Reshaping a minibinder against a dienelactone hydrolase family protein

Our target is a dienelactone hydrolase family protein from Changpingibacter yushuensis, possibly just one domain of it. The site is a largely helical surface, with nonpolar and aromatic side chains bordered by charged ones.

The target sequence: MAEIVFFHHARGLTDGVKAFAQTLRDAGNVVHTPDLFDGLTFESIDDGVRHIHSLGTKVFAERSEAAISAFPSRVVYGGASFGVHAATTQILRHTGALGAFFLYEVPLPSWWGVEWPLNVPVQAHQAEFDPWRQPEVEAHFAETVPGSELYLYPASGHLFLDSDSADFDLEAAQLATQRILSFVAGLPNV

Our starting point, a 66-residue minibinder: NKNERRAEILKVMLEIQESFLEDLFDDMIESASDDEEREEMKEKRKEILEKFREYIERQVEKRKKK

Predicted complex (target, then binder):
């Protein structure tokens, strides 16, 4: 059993994000899904990005920090797309993170001005043909986060794991979810 | 046009990451133990954000070509 804090992607806390979180709960985990969009969801990444831009990007950094104040320090972080950066900020700002799993994107440790914590293993999942991939960032991530795993799936859409997205790929989503469950189960717990 | 629109969306997505970076640096600078450490962090912040801006420009331009 783990306690997980999962930050949603730019479409918001969609039914697809909630369904993924429920799969993790059904496996015996406590899962928190902070709503950085205050109840709003969007049909596209484009619309969600415009929402973030219209309110100001600092608002969402502040909301992510406020959200974790209610949770213990020994948690597993998860993040999806822009939510990866919210999770990374919390991992680097605080101590106690047990591990992280990232969907659709990976952080670049050199941009954060610090070394990645040695005791925070990372498992990342991306669609192989995702047009938003950044191969040079992915290579640097692999070099600078010891023991990290990056899985590529034969899928073309960015949000391939989100069942509420046109990008959804059932086989890739099932395999990625199973790997995430195994990864979380293998982490130290309290 | 579509390529310009997609490049602009990418730019904003990367600027969102920049806001998280800025927030973390602001916290570290505020928490610095003395003025020397604070100034070192300010210089590091400036250097990293300048490099990150260069990266954003390269990625946006790459997407316009595709």
């Amino acid at each position: 059993m783990a306690e997980i804090v999962f930050f949603h992607h730019a479409r918001g806390l969609t039914d697809g994000v909630k369904a993924f979180a429920q799969t993790l709960r059904d496996a015996g985990n406590v899962v928190h899904t902070p709503d950085l969009f205050d109840g709003l969801t969007f049909e596209s990444i484009d619309d969600g990005v415009r929402h973030i831009h219209s309110l100001g990007t600092k608002v969402f950094a502040e909301r992510s920090e406020a959200a974790i104040s209610a949770f213990p320090s020994r948690v597993v972080y998860g993040g999806a797309s822009f939510g990866v950066h919210a999770a990374t900020t919390q991992i680097l700002r605080h101590t106690g993170a047990l591990g992280a799993f990232f969907l659709y994107e990976v952080p670049l440790p050199s941009w954060w001005g610090v070394e990645w914590p040695l005791n925070v293993p990372v498992q990342a999942h991306q669609a192989e043909f995702d047009p938003w991939r950044q191969p040079e960032v992915e290579a640097h991530f692999a070099e600078t986060v010891p023991g990290s795993e990056l899985y590529l799936y034969p899928a073309s859409g960015h949000l391939f794991l989100d069942s509420d997205s046109a990008d959804f790929d059932l086989e890739a989503a099932q395999l990625a979810t199973q790997r995430i469950l195994s990864f979380v189960a293998g982490l130290p717990n309290v | 046009n579509k390529n310009e629109r997609r490049a602009e969306i990418l730019k904003v997505m990367l600027e969102i990451q920049e806001s998280f970076l800025e927030d973390l640096f602001d916290d570290m600078i505020e928490s610095a133990s003395d003025d020397e450490e604070r100034e070192e962090m300010k210089e590091k912040r400036k250097e990293i954000l300048e490099k990150f801006r260069e990266y954003i420009e390269r990625q946006v331009e790459k997407r316009k070509k595709k």

Every structure and every change in binding here comes from computation, with nothing measured.

The binder's first helix runs from target D46 and W132, past H85, to R93 and W112. Its second helix lies against target W111 and the region around Q134. Replacements are always in the binder, and each variant is made from, and compared with, the best design so far.

1. We begin with F20M and K62H, which together are predicted to be tolerated, with little change. In the first helix, binder F20 rests against target F60, A61, H85, A86 and W112, whereas methionine reaches only T57 and H85. Position 62, in the second helix, makes no lasting contact either way. The contacts do not explain why losing the ring costs so little. We keep the starting design.

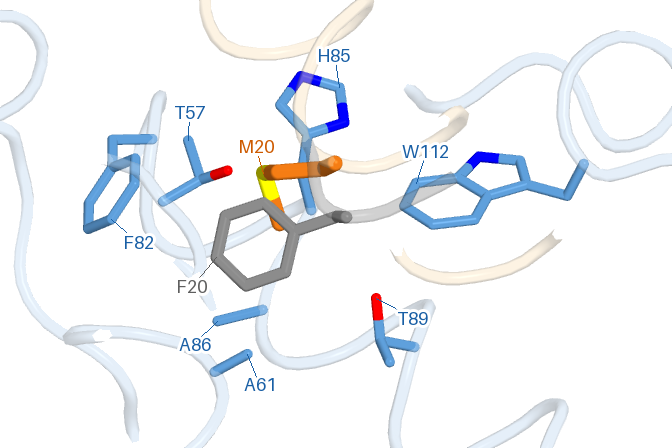
F20M near target T57, A61, F82, H85 and W112, with the old side chain gray, the new one orange and target residues blue. The close-ups each come from a single predicted structure, whose polar contacts are dashed; the discussion ignores those that don't recur across predictions.

2. With L21I, computed binding goes up. Leucine at this first-helix position touches target W112, while isoleucine touches both W111 and W112. Branching closer to the backbone probably suits this pair of tryptophans. Binder F25 also gains contact with target G113, although binder Q17 loses its hydrogen bond to target H85. We carry L21I forward.

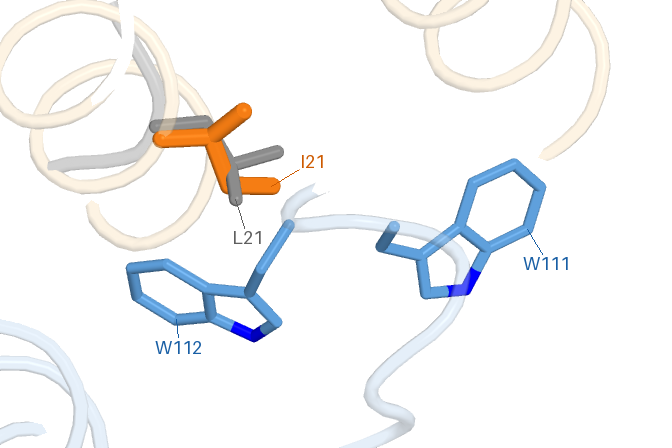
L21I beside target W111 and W112.

3. The combination of E15L, Y55N and R63E is predicted to bind far worse. On the second helix, binder Y55 lies against target W111 and Q134 and hydrogen bonds to the latter; the shorter asparagine retains only W111. R63E removes a hydrogen bond to the backbone of target R133, and E15L gives up a marginal contact. Losing the tyrosine's reach is a plausible cause, but we cannot separate the three. None is kept.

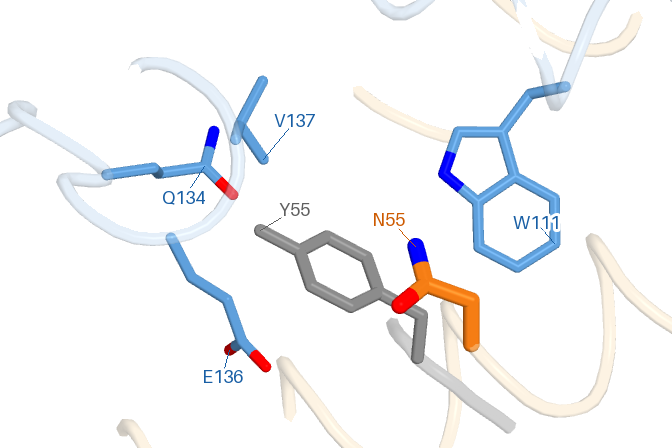
Y55N with target W111, Q134, E136 and V137.

4. For E15P with F25H, the predicted effect is strongly negative. Binder F25 sits against target W112 and G113, and histidine trades that packing for a hydrogen bond to the W112 backbone. Position 15 hardly meets the target, but proline lacks the amide hydrogen that a helix needs and may distort the first helix. Either replacement could be responsible, and we drop both.

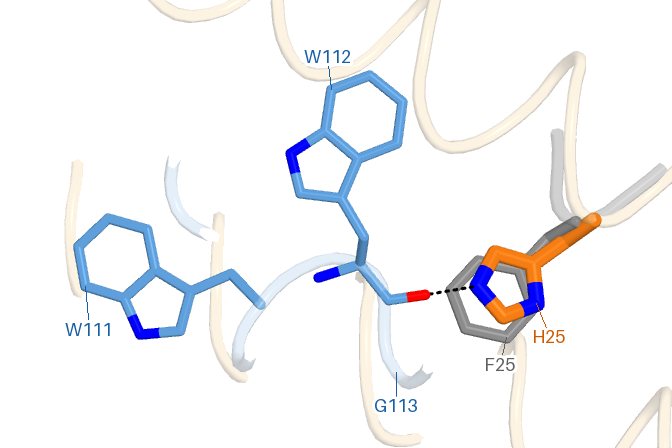
F25H near target W111, W112 and G113.

5. Pairing S19G with R63L is predicted to be advantageous. Binder S19 touches target T57 and K58 and hydrogen bonds to T57, which glycine only grazes. Leucine at 63 gives up the bond to target R133 and brushes P131 and W132. Meanwhile binder I16 gains target V49, and binder F20 gains T57 and F82. Removing the serine side chain may let the helix settle closer, though its share of the gain is unknown. This becomes the best design so far.

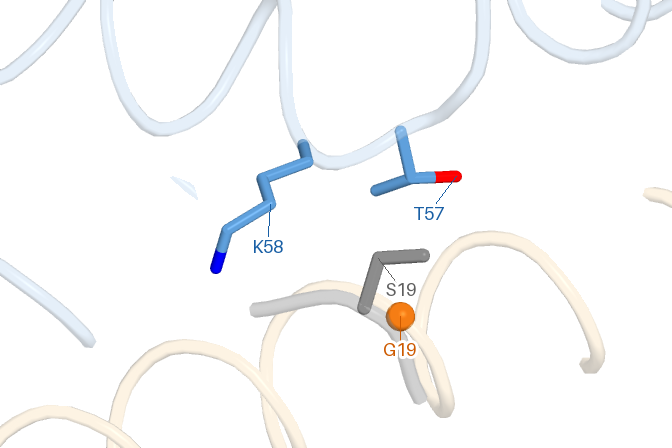
S19G beside target T57 and K58.

6. I48S leaves computed binding about level. Isoleucine on the second helix leans on target W111, whereas serine only skims S110, W111 and G113. Binder M28 picks up target V114. Perhaps that compensates, or perhaps the binder's other contacts with W111 are enough. We retain isoleucine.

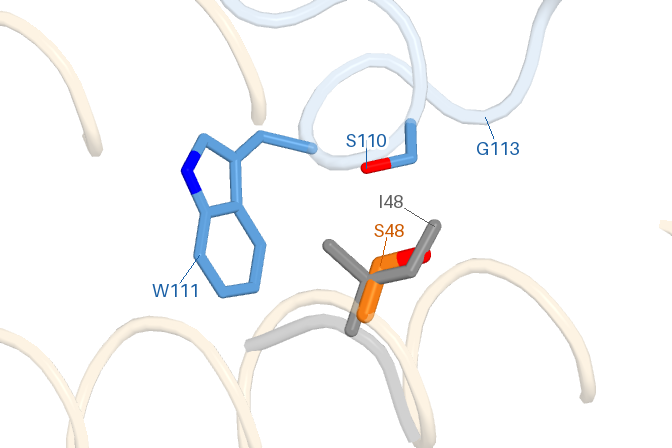
I48S near target S110, W111 and G113.

7. K44S, too, is predicted to be tolerated, without a gain. This second-helix lysine touches target G113 and hydrogen bonds to its backbone, and serine makes no steady contact. A bond from a flexible side chain competes with water, which may be why this one seems dispensable. Lysine stays.

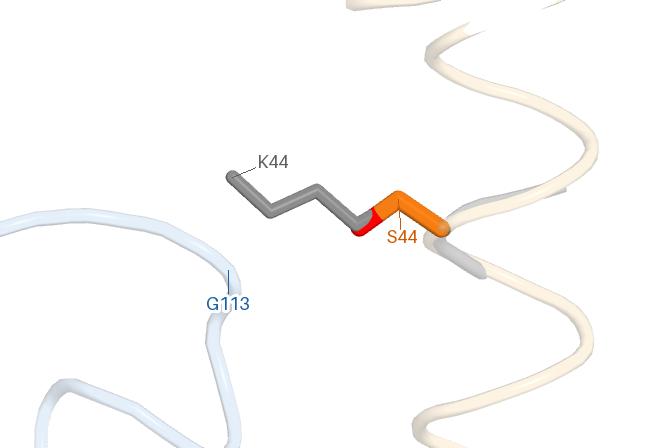
K44S with target G113.

8. When we combine L24Y and D26N in the first helix, computed binding goes down. Tyrosine touches the same target residues as leucine, namely L92, R93 and W112, and position 26 has no steady partner before or after. Nearby, binder F20, F25 and I48 lose target W112, G113 and W111 respectively, although some new contacts form. The larger ring may disturb its neighbours here, but the asparagine could also matter. We set the pair aside.

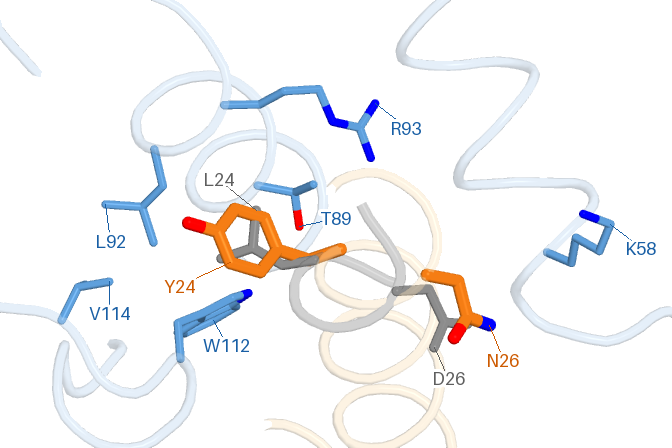
L24Y and D26N with target K58, T89, L92, R93, W112 and V114.

9. The predicted effect of D23E is neutral. Aspartate on the first helix touches target A61 and forms a salt bridge with R93. The longer glutamate keeps A61 and lies against K58, but loses the bridge. That particular charge pair therefore seems optional. We stay with aspartate.

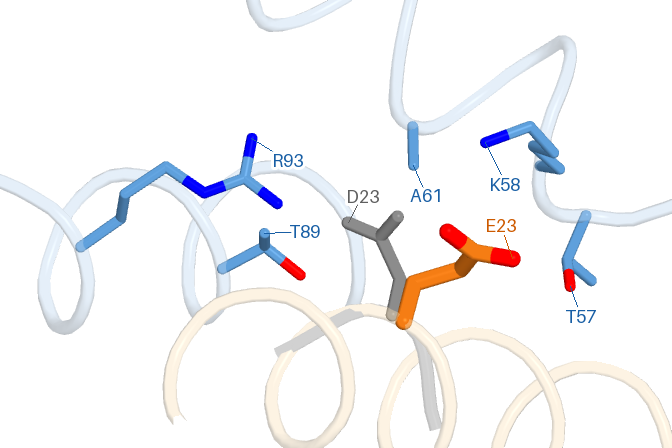
D23E among target T57, K58, A61 and R93.

10. F20L is predicted to be severely damaging. Binder F20 now spans target T57, F60, A61, F82, H85, A86 and W112, of which leucine keeps only F60, A61 and H85. Leucine probably underfills this broad pocket. Recall that methionine was tolerated, alongside K62H in an earlier design, so reach or flexibility may matter more than aromaticity itself. Phenylalanine remains.

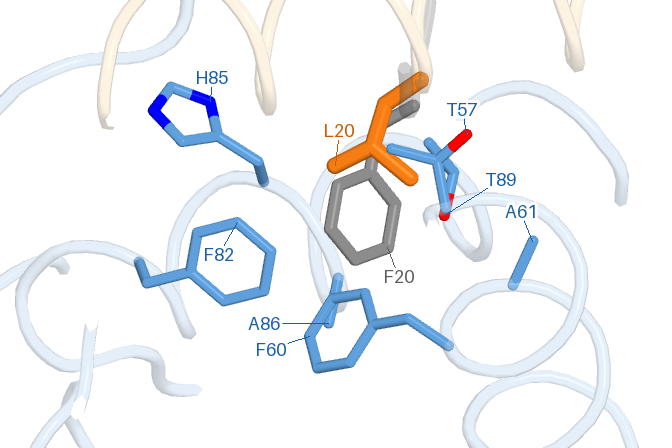
F20L among target T57, F60, A61, F82, H85 and A86.

11. With Q17T, the binder is predicted to bind worse. Glutamine on the first helix rests on target H85; threonine keeps that contact, adds a hydrogen bond to it and touches W111. However, binder F20, F25 and Y55 lose target W112, G113 and Q134 respectively. The local gains apparently fail to offset these losses, and threonine is also less favorable in a helix. We keep glutamine.

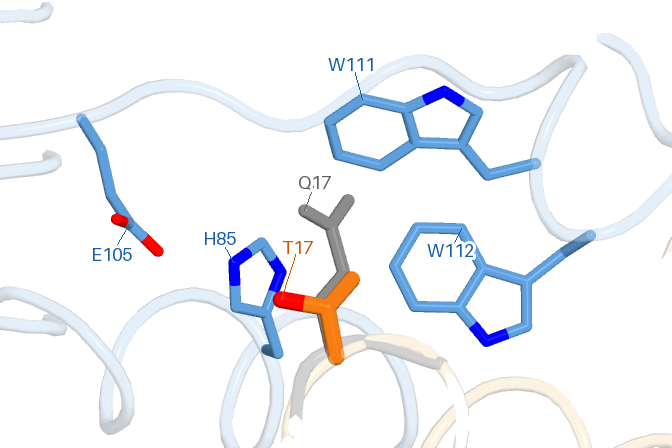
Q17T near target H85, E105, W111 and W112.

12. For L24Y, S31E and F52L together, the predicted effect is positive. Tyrosine keeps target L92, R93 and W112 and now reaches V114. Binder S31 had no steady partner, but glutamate there forms a salt bridge with target R93, which binder M28 also comes to touch. On the second helix, leucine at 52 rests on target W111, as phenylalanine did. Since L24Y also appeared in a variant predicted to bind worse, its value may depend on its neighbours, and no single replacement can take the credit. All three go forward.

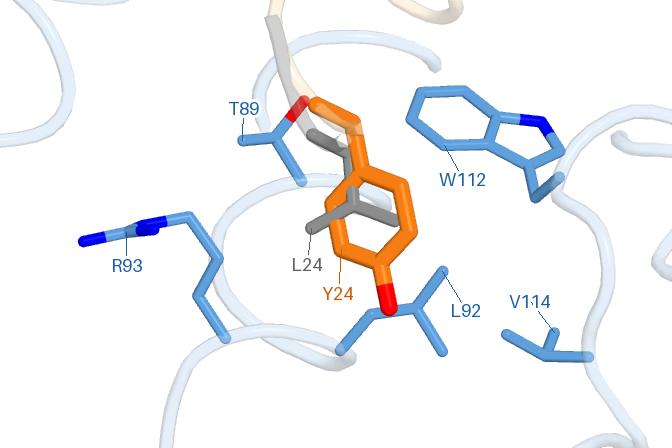
L24Y with target T89, L92, R93, W112 and V114.

13. Computed binding goes down with I16L, Y24D and K44E. Leucine at 16 keeps target V49 and I52 but loses T57. Aspartate at 24 forms a salt bridge with target R93 and still touches W112, yet gives up L92 and V114. Glutamate at 44 loses the bond to target G113, as serine did without penalty. Reduced packing at 16 and 24 is a reasonable suspect, though the added negative charge could contribute. The best design so far stands.

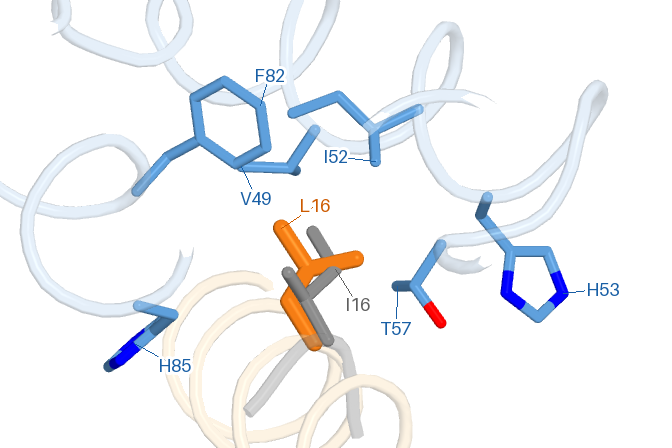
I16L with target V49, I52, H53 and T57.

14. Taken together, I9W, M13L and Y55Q are predicted to be damaging. Early in the first helix, tryptophan at 9 keeps target W132 and exchanges D46 for I45, while leucine at 13 leaves W132 for H85 and W111. Glutamine at 55 only grazes target L108 and W111, losing the tyrosine's hold on Q134 and V137. The whole binder shifts, and its R6 and L10 lose their contacts with target W132, so blame is hard to assign. We discard all three.

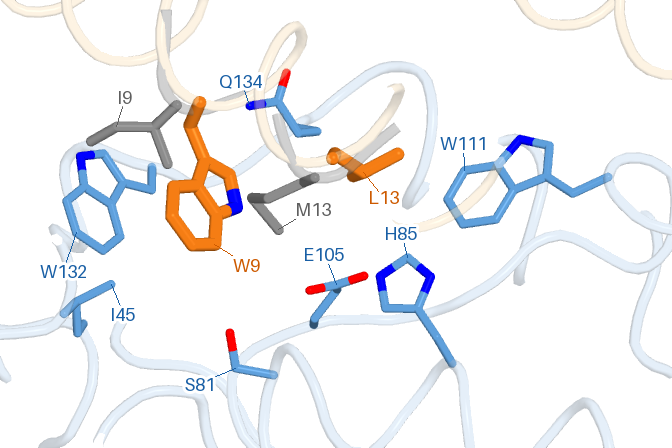
I9W and M13L near target I45, H85, W111 and W132, with the old binder laid onto the new pose.

15. The variant with I9L and I16E is predicted to bind worse. Leucine at 9 keeps target W132 and swaps D46 for I45 and V49. Glutamate at 16 retains target V49 and I52 but, like leucine before it, loses T57. It also puts a charge against nonpolar side chains, which is probably costly, although I9L is not tested alone. Neither is kept.

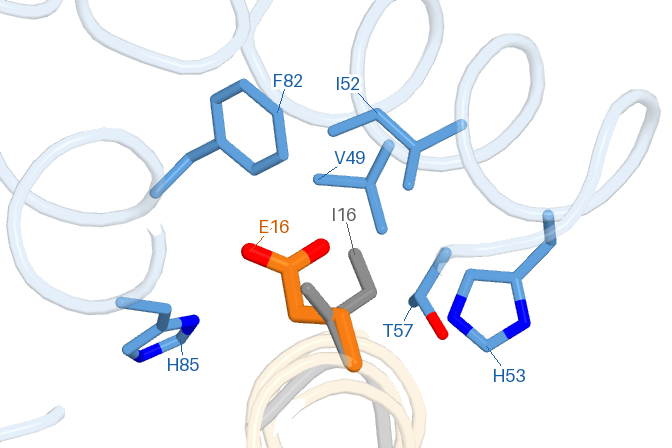
I16E with target V49, I52, H53 and T57.

The best design overall is variant 12, carrying S19G, L21I, L24Y, S31E, F52L and R63L. It is predicted to bind far better than the start, with a confidently modelled interface.

Its sequence: NKNERRAEILKVMLEIQEGFIEDYFDDMIEEASDDEEREEMKEKRKEILEKLREYIERQVEKLKKK

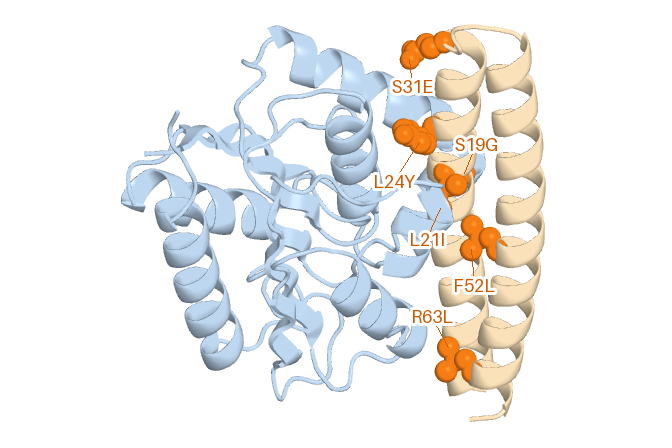
The final complex, with the target pale blue, the binder pale orange and side chains that differ from the start as orange spheres.

So what does this target want? The predictions favor a first helix with well-fitted nonpolar side chains. The clearest evidence is for phenylalanine at binder position 20, in the pocket around target F60, F82 and H85, and isoleucine at 21, against target W111 and W112. Glutamine at 17 is also preferred to threonine.

Less certainly, because these replacements come in groups, they favor isoleucine at binder position 16 against target V49, I52 and T57, glycine at 19, and retaining I9 and M13 against target W132. Binder positions 24 and 25 appear to suit bulky side chains around target W112, with acidic D27 and E31 facing target R93. On the second helix, tyrosine at 55 spans target W111 and Q134, while 44 and 48 are more forgiving.

The predictions argue against leucine at binder position 20 and, more tentatively, against charges at 16 or 24, shorter side chains at 55 and proline within the first helix. They also caution against giving up packing for a new hydrogen bond or salt bridge.